# Shaping an antibody against an ArsR family regulator

The starting design is an antibody Fv set against an ArsR family transcriptional regulator from Thermoprotei, possibly a single domain of that protein.

Target sequence: MIPREVLDYVEKHTRSPAVREQLLAVLRRIASGDCVTWADVRSTSLKQHFQALRRSGLLVAVIRSGRRACLELATQHS

Starting design: VH: EVQLVESGGGLIQPGGSLRLSCAASGLTVSNSRMSWVRQAPGKGLEWVSVLWIDGDTDYAGSVKGRFTISRDNSKNTLYLQMNSLRAEDTAVYYCARVGNYNAFGVWGQGTTVTVSS VL: DIQMTQSPSSLSASVGDRVTITCRASQSIIKLLNWYQQKPGKAPKLLIYAAKYLQSGVPSRFSGSGSGTDFTLTISSLQPEDFATYYCQQSGSFGLYTFGPGTKVDIK

Folding the sequences together gives this model.
């Protein structure tokens, strides 16, 4: 599930419906457990959004076995 | 018990260099988002730098180009290399683990850096 | 950069009082605001993250609310151990992390 705080970010920070839908599509892949990497995010505007999400604490790049970093959504816990 | 213990603070002249260390126990530095936060005497808190799990970094504008955050995973230790030190870098430096929503959930006791002629 | 302000800068209150501290961001930070308690000579301690979530081990008399630019930390019934300085911190904007200037809470 995409956390409410992530959905709030998308609502606040996307002006273009096309960019919003592209961002949500990738976020749904992440939420489903797919390993999405920085290399999988091609568009400059999407990459900027994913960097902003990480800097906001809404996204974490985690190293899994096999040495690649997967993008994961923040969950409630510490 | 999770603990962070900073060391390496001291008195140094402007233009000098100093490396701070943060030894961690009860957590794995290579699998944690780690940060440095400082507090000048009588002042509030100022974020300095973050090291993300994937090795990427971010810096506050006031230290960018002068400070380098790094880690040694075999020693479970975070570092802050501080070059070209200025009087305004005088502070207690805290090591912190970054948690949910990039809140700083675990803090060390701090180490004091004094930059003075 | 986002500037953070806190109000009041200091206050005096009695044990048992309801205390409210406000934090304002110069532009919207959605709900990406964290609250810390710091006692003299000690490291800060996280109380609240993402405006409203209580950190593990923090007493339930602490609560947070707000979104956008205006945020509130409330202590429902002040206890002797709550005399400290409280800082807010924004966690997700260009210029990264900014702390408020602090609110000192004194007894009486």
């Amino acid at each position: 599930m995409i956390p409410r705080e992530v959905l709030d970010y998308v609502e606040k920070h996307t002006r273009s419906p096309a960019v919003r839908e592209q961002l949500l599509a990738v976020l749904r892949r992440i939420a489903s457990g797919d390993c999405v990497t920085w290399a999988d995010v091609r568009s400059t505007s999407l990459k900027q959004h994913f960097q902003a999400l990480r800097r906001s604490g809404l996204l974490v790049a985690v190293i899994r076995s096999g040495r690649r970093a997967c993008l994961e959504l923040a969950t409630q816990h510490s | 018990e999770v603990q962070l213990v900073e060391s390496g603070g001291g008195l140094i002249q402007p233009g000098g260099s100093l490396r701070l260390s943060c030894a961690a126990s009860g957590l794995t530095v290579s699998n944690s988002r780690m940060s440095w936060v400082r507090q000048a005497p009588g002042k509030g808190l100022e974020w300095v730098s973050v090291l993300w799990i994937d090795g990427d970094t971010d810096y506050a504008g006031s230290v960018k180009g002068r400070f380098t955050i790094s880690r040694d995973n075999s020693k479970n230790t975070l570092y802050l290399q501080m070059n070209s030190l200025r009087a305004e870098d005088t502070a207690v430096y805290y090591c912190a683990r970054v948690g949910n929503y990039n809140a700083f959930g675990v803090w060390g006791q701090g180490t004091t850096v004094t930059v003075s002629s | 950069d986002i500037q953070m302000t806190q109000s009041p800068s200091s206050l005096s209150a009695s044990v048992g009082d309801r205390v409210t501290i406000t934090c304002r961001a110069s532009q919207s930070i959605i709900k990406l605001l964290n609250w810390y308690q710091q006692k003299p000579g000690k490291a800060p301690k996280l109380l609240i993250y993402a405006a409203k979530y209580l950190q593990s081990g923090v007493p339930s008399r602490f609560s947070g609310s707000g979104s956008g630019t205006d945020f509130t930390l409330t202590i429902s019934s002040l206890q002797p151990e709550d005399f400290a300085t409280y800082y807010c911190q924004q966690s997700g904007s260009f210029g990264l992390y900014t702390f408020g200037p602090g609110t000192k809470v004194d007894i009486k």

Numbering runs sequentially along each chain. H: and L: mark the antibody's heavy and light chains, and unprefixed residues belong to the target. Nothing here has been made or tested, so all structures and binding effects are predictions.

CDR-H2 faces Arg54 and Arg55 on a target helix, with H:Trp52 lying against both and H:Asp54, H:Asp56 and H:Asp58 forming salt bridges. H:Asn102 and L:Tyr97 hydrogen-bond to the backbone there. H:Tyr101 reaches Glu5 and Leu58, while L:Ile30 rests on Asp8, Tyr9 and Lys12 of another helix. This design is the first baseline for comparison.

## 1. L:Ile30 and L:Gly95

What happens with leucine in place of L:Ile30 and glutamine in place of L:Gly95?

The modelled interaction gets stronger, and both substitutions enter the baseline. Leucine keeps Tyr9 and Lys12 but lets go of Asp8, and L:Leu32 loses Ser56. Neither glycine nor glutamine at L:95 touches the target consistently. These contacts do not explain the gain, and neither substitution can be credited alone.

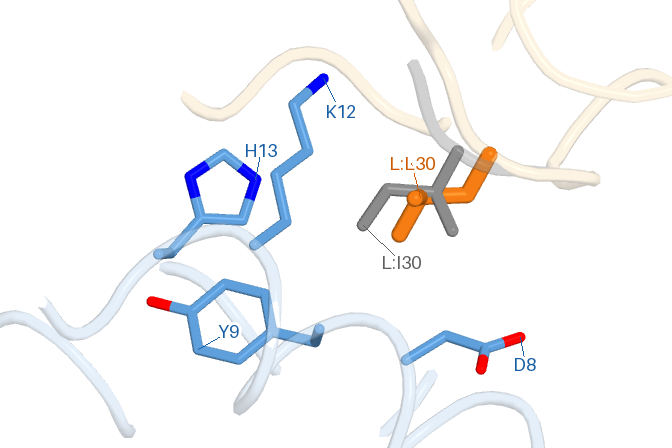
Leucine in place of L:Ile30 near Asp8, Tyr9, Lys12 and His13, with the old side chain gray, the new one orange and target residues blue. In every panel, a dashed line is a polar contact in that particular model; the text follows the consensus of the predictions, so the two can differ.

## 2. H:Asp54 and H:Tyr101

How does the design fare with glycine in place of H:Asp54 and proline in place of H:Tyr101?

The modelled interaction becomes much weaker, so the baseline stays. The aspartate bonds to Trp38 and Arg54 and touches Ala61, while the tyrosine lies against Glu5, Leu58 and Thr75. The variant cannot be placed reliably, leaving its contacts unknown. Glycine removes a charge and proline restricts the backbone, so either could be responsible.

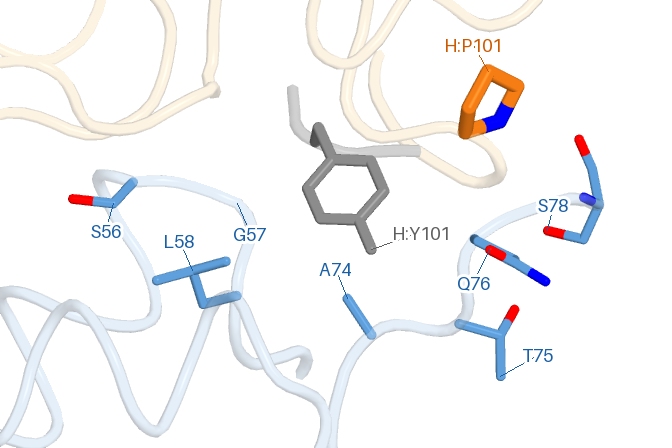
Proline in place of H:Tyr101, overlaid on the earlier design's pose near Gly57, Leu58 and Thr75.

## 3. L:Leu30 and L:Tyr97

What follows from serine in place of L:Leu30 and tryptophan in place of L:Tyr97?

A far weaker modelled interaction results, and both are dropped. The short, polar serine gives up leucine's contact with Tyr9 and Lys12. Tryptophan retains tyrosine's hydrogen bond to the Arg55 backbone but loses the packing against that residue, and H:Tyr101 leaves Glu5. This step cannot separate the two effects.

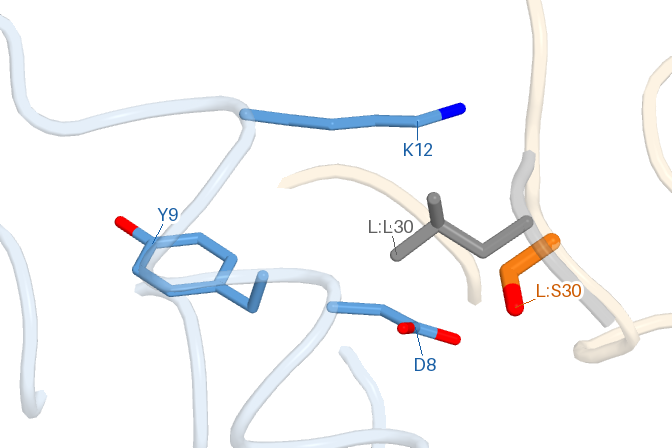
Serine in place of L:Leu30 beside Asp8, Tyr9 and Lys12.

## 4. L:Tyr97

What does tryptophan in place of L:Tyr97 do alone?

The modelled interaction again weakens sharply, and tyrosine stays. Yet tryptophan preserves both the backbone hydrogen bond and the packing at Arg55. The L:Phe94 backbone even gains a bond to Arg55, and L:Leu32 regains Ser56. The contacts leave the loss unexplained, though the larger ring may fit less well. This substitution could account for step 3, so the cost of serine there remains unknown.

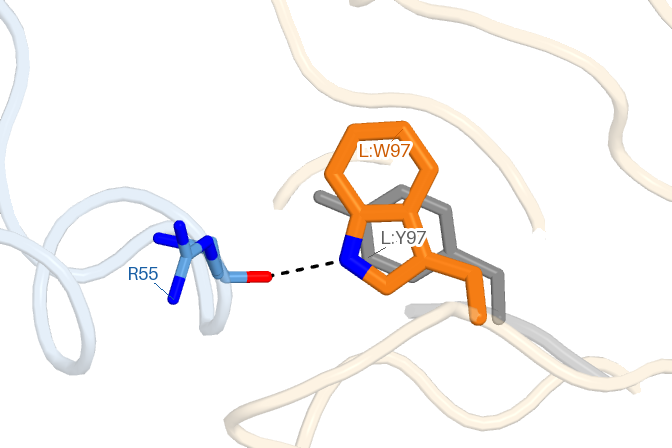
Tryptophan in place of L:Tyr97 next to Arg55.

## 5. L:Ser93

What is the effect of isoleucine in place of L:Ser93?

It weakens the modelled interaction and is not kept. Serine has no lasting target contact, and isoleucine only grazes His13, Ala52, Arg55 and Ser56. H:Tyr101 gains a bond to the Thr75 backbone, but H:Trp52 loses Arg55, H:Asp56 its packing against Arg54, and H:Asn102 its bond to the Arg54 backbone. The branched side chain may nudge the heavy chain off the arginines.

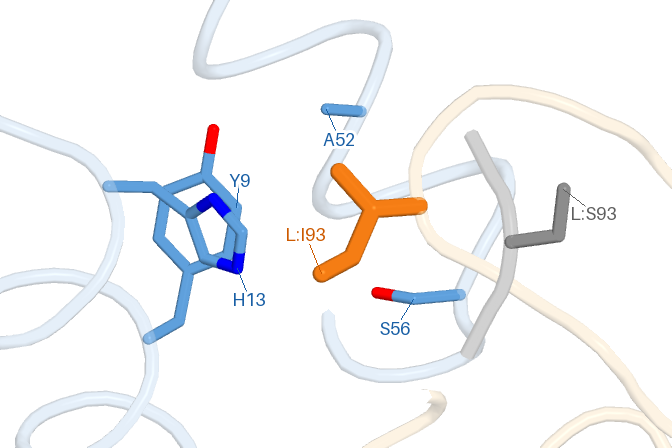
Isoleucine in place of L:Ser93 among Tyr9, His13, Ala52 and Ser56.

## 6. H:Tyr101

How does arginine in place of H:Tyr101 compare?

The modelled interaction is about as strong as before, and the baseline keeps tyrosine. Arginine still lies against Leu58, forms a salt bridge with Glu5 and gives up Thr75. H:Asn102 and L:Leu32 both pick up Ser56. A long side chain with a charged tip seems able to stand in for the ring, without any net advantage.

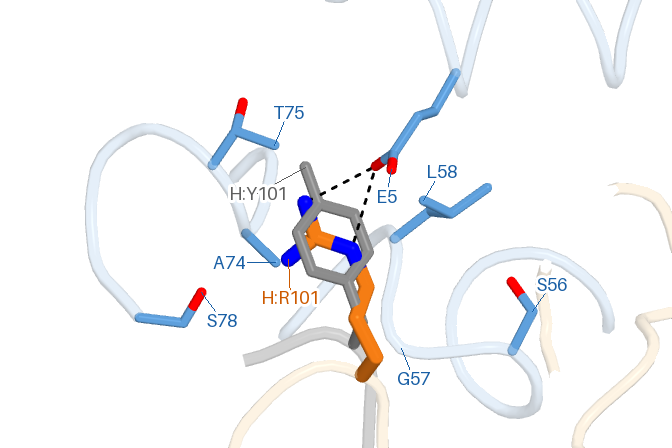
Arginine in place of H:Tyr101 near Glu5, Leu58 and Thr75.

## 7. H:Asp54

What comes of glycine in place of H:Asp54 by itself?

The modelled interaction gets weaker, so aspartate remains. Glycine loses the Trp38 hydrogen bond, the Arg54 salt bridge and the Ala61 contact. H:Ile53 takes over Ala61, while L:Leu30 slips from Lys12. A carboxylate appears well suited to serving an indole and an arginine together. The loss is smaller than in step 2, suggesting that proline adds damage there.

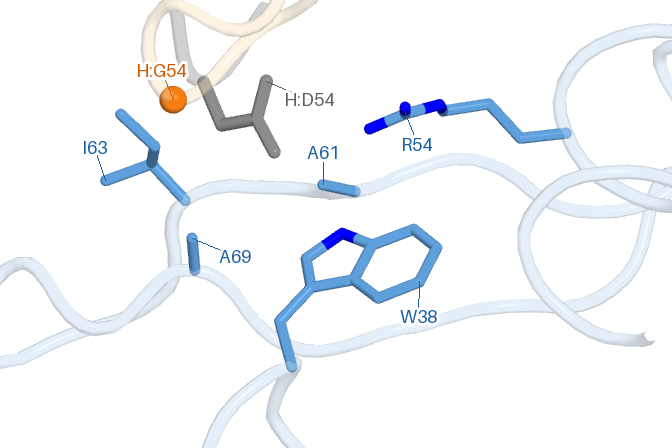
Glycine in place of H:Asp54 near Trp38, Arg54 and Ala61.

## 8. L:Leu32 and L:Tyr49

What about isoleucine in place of L:Leu32 and glutamine in place of the framework residue L:Tyr49?

Together they make the modelled interaction much weaker, and neither is retained. Isoleucine keeps Leu58 and adds Glu5, while L:49 trades a glancing contact with Gln76 for equally faint ones with His77 and Ser78. H:Tyr101 gains bonds to the Gly57 and Thr75 backbones, but H:Asp54 loses Ala61, and L:Lys31 comes close to the likewise positive Arg4. Repulsion may contribute, though the responsible substitution is unclear.

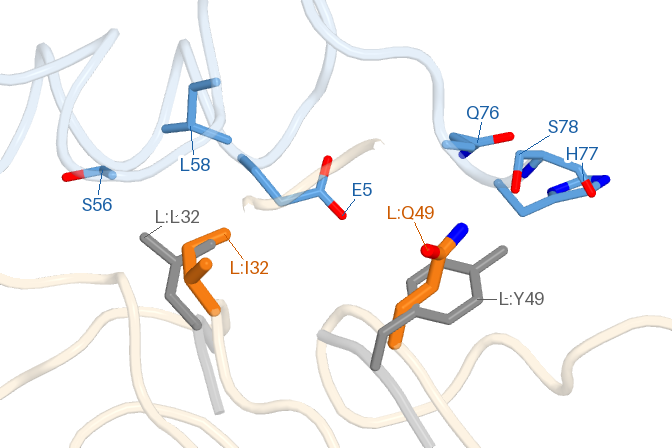
Isoleucine in place of L:Leu32 and glutamine in place of L:Tyr49, near Glu5, Leu58, Gln76, His77 and Ser78.

## 9. H:Asn100 and H:Asn102

How does CDR-H3 respond to histidine in place of H:Asn100 and glutamine in place of H:Asn102?

The modelled interaction falls off steeply, leaving the baseline unchanged. H:Asn100 bonds to Ser78, and H:Asn102 bonds to the Arg54 and Arg55 backbone while touching Gly57. No trustworthy arrangement emerges for the variant. Both replacements are larger, and one possibility is that H:102, so close to the target backbone, lacks room for a longer side chain.

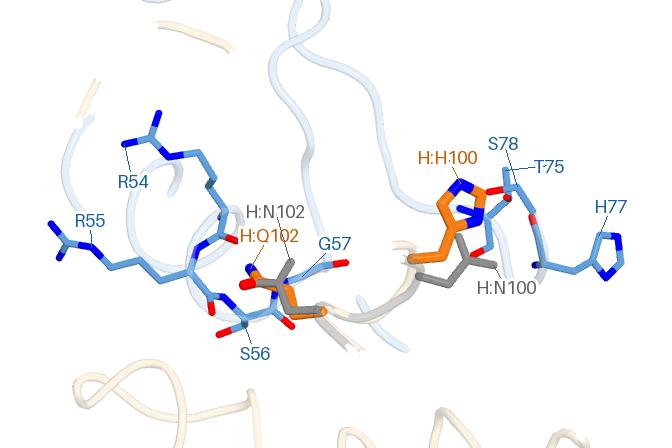
Histidine in place of H:Asn100 and glutamine in place of H:Asn102, overlaid on the earlier design's pose near Arg54, Arg55, Gly57 and Ser78.

## 10. H:Tyr101 and L:Leu32

What does arginine in place of H:Tyr101 do alongside asparagine in place of L:Leu32?

This pair gives a weaker modelled interaction and is set aside. Arginine again engages Glu5 and Leu58, now also touching Gln76 and bonding to the Ser56 backbone. Asparagine abandons Leu58 and only brushes Ser56, while the Tyr9 contact passes from L:Leu30 to L:Ser93. Since arginine alone is neutral, the likely cost is putting a polar amide where leucine covers hydrophobic Leu58.

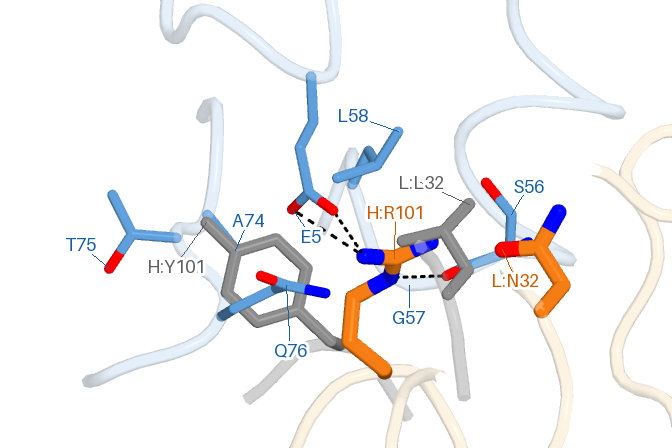
Arginine in place of H:Tyr101 and asparagine in place of L:Leu32, around Glu5, Ser56, Leu58 and Gln76.

## 11. H:Val98

What changes with leucine in place of H:Val98?

The modelled interaction strengthens, and leucine joins the baseline. Neither residue holds a contact with the target, and the only addition is H:Asn102 settling against Ser56. The benefit is therefore probably indirect, perhaps through better support of CDR-H3 from within the antibody.

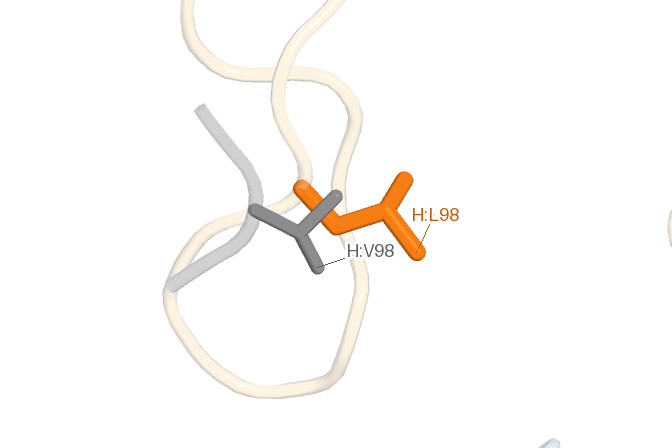
Leucine in place of H:Val98, with no target residue close enough to be drawn.

## 12. H:Tyr101 and L:Phe94

What results from alanine in place of H:Tyr101 and glycine in place of L:Phe94?

The modelled interaction is weaker, so the baseline holds. Alanine touches Gln76 but forfeits tyrosine's contacts with Glu5 and Leu58, including a hydrogen bond to Glu5. Glycine loses the ring's contacts with Tyr9 and Ala52, while its backbone keeps the Arg55 bond and adds one to Ser56. H:Asn102 loses Ser56, and new light-chain contacts with His13, Gln76 and His77 evidently fail to compensate. Either missing ring could matter.

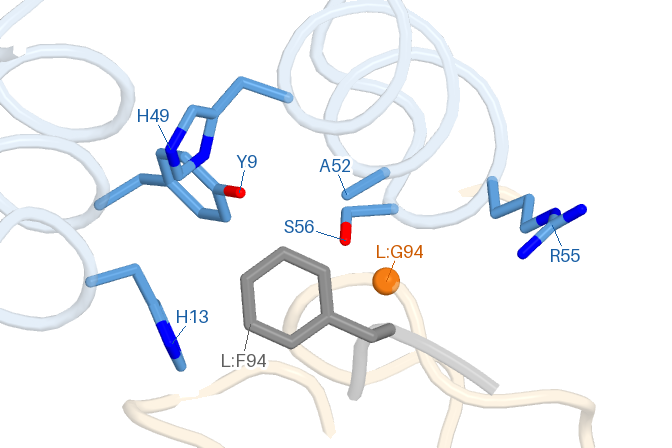
Glycine in place of L:Phe94 near Tyr9, Ala52, Arg55 and Ser56.

## 13. H:Asp58 and L:Tyr97

Where do serine in place of H:Asp58 and leucine in place of L:Tyr97 lead?

They lead to a far weaker modelled interaction, and both are discarded. Serine reduces the Arg55 salt bridge to a hydrogen bond, and leucine, lacking tyrosine's hydroxyl and ring, loses Arg55 altogether. H:Asp56 no longer lies against Arg54, nor does H:Asn102 bond to its backbone. H:Asn31 and H:Ile53 gain contacts around Ile63, but these apparently cannot replace the hold on the arginines. The blame cannot be divided.

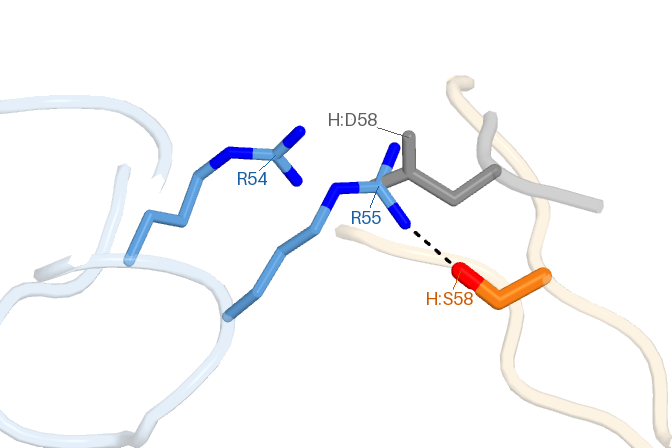
Serine in place of H:Asp58 beside Arg54 and Arg55.

## 14. H:Asn102 and L:Phe94

How do serine in place of H:Asn102 and glycine in place of L:Phe94 perform?

The modelled interaction grows stronger, and both pass into the baseline. Serine bonds to the backbone of Arg55 and Gly57, where asparagine uses Arg54 and Arg55, and it sheds the packing against Ser56 and Gly57. Glycine leaves Tyr9, loses the Arg55 bond and merely skims Ala52 and Arg55. H:Tyr101 gains a backbone-to-backbone bond with Gly57. Smaller residues may let CDR-H3 seat better, though neither earns separate credit. Glycine's presence here also makes alanine the likelier problem in step 12.

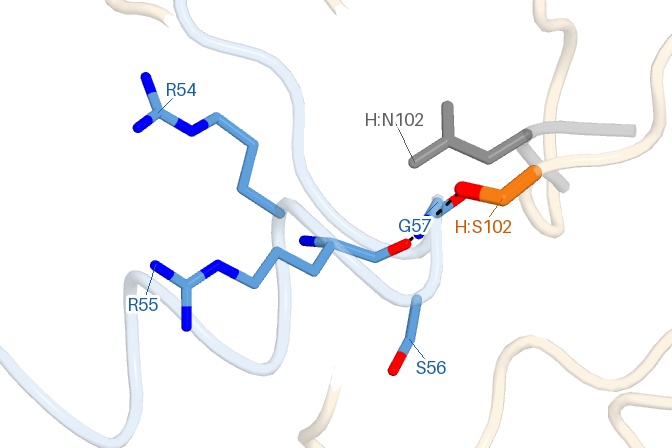
Serine in place of H:Asn102 alongside Arg54, Arg55, Ser56 and Gly57.

## 15. H:Ile53 and L:Tyr97

What happens with alanine in place of H:Ile53 and tryptophan in place of L:Tyr97?

The modelled interaction weakens, and neither is carried forward. Alanine loses isoleucine's contact with Val62, only grazing Ala61 and Ile63. Tryptophan preserves tyrosine's Arg55 contacts and the L:Gly94 backbone gains a bond there, but the H:Asp58 salt bridge disappears, as does H:Asp56's packing against Arg54. Tryptophan is already costly alone in step 4, so alanine's share is uncertain.

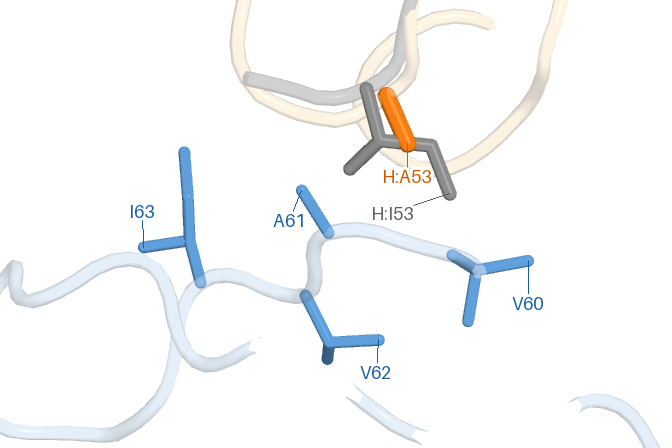
Alanine in place of H:Ile53 near Val60, Ala61, Val62 and Ile63.

## What this target wants from a binder

The best design comes from step 14, with a confidently placed interface and a modelled interaction far stronger than at the start. It carries H:Leu98, H:Ser102, L:Leu30, L:Gly94 and L:Gln95.

Final design: VH: EVQLVESGGGLIQPGGSLRLSCAASGLTVSNSRMSWVRQAPGKGLEWVSVLWIDGDTDYAGSVKGRFTISRDNSKNTLYLQMNSLRAEDTAVYYCARLGNYSAFGVWGQGTTVTVSS VL: DIQMTQSPSSLSASVGDRVTITCRASQSILKLLNWYQQKPGKAPKLLIYAAKYLQSGVPSRFSGSGSGTDFTLTISSLQPEDFATYYCQQSGSGQLYTFGPGTKVDIK

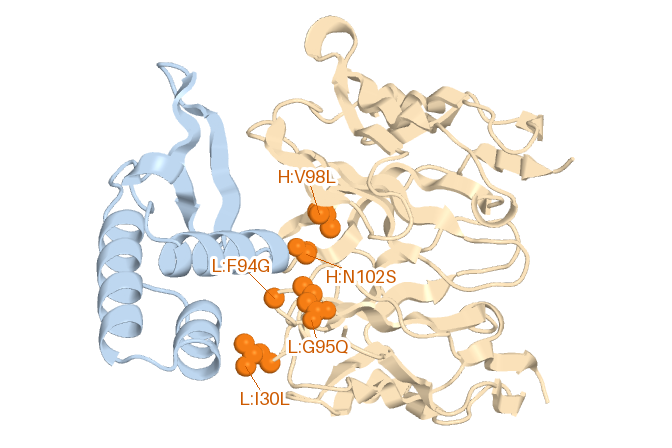
The whole final complex, with the target pale blue, the binder pale orange and side chains that differ from the start as orange spheres.

The predictions favor an interface centered on Arg54 and Arg55, with aspartates at H:54, H:56 and H:58, H:Trp52 against both arginines, and tyrosine at L:97. Only H:54 among those aspartates is examined alone.

Around Gly57 and Leu58, they favor a small hydrogen-bonding residue at H:102, with serine succeeding alongside L:Gly94. H:101 appears to need a side chain that spans Glu5 and Leu58, as tyrosine and arginine do. Leucine suits L:32 against Leu58, L:30 against Tyr9 and Lys12, and H:98 behind the interface.

The predictions argue against tryptophan at L:97, isoleucine at L:93 and glycine at H:54. Less directly, they discourage proline or alanine at H:101, asparagine at L:32, and enlarging H:100 and H:102 together.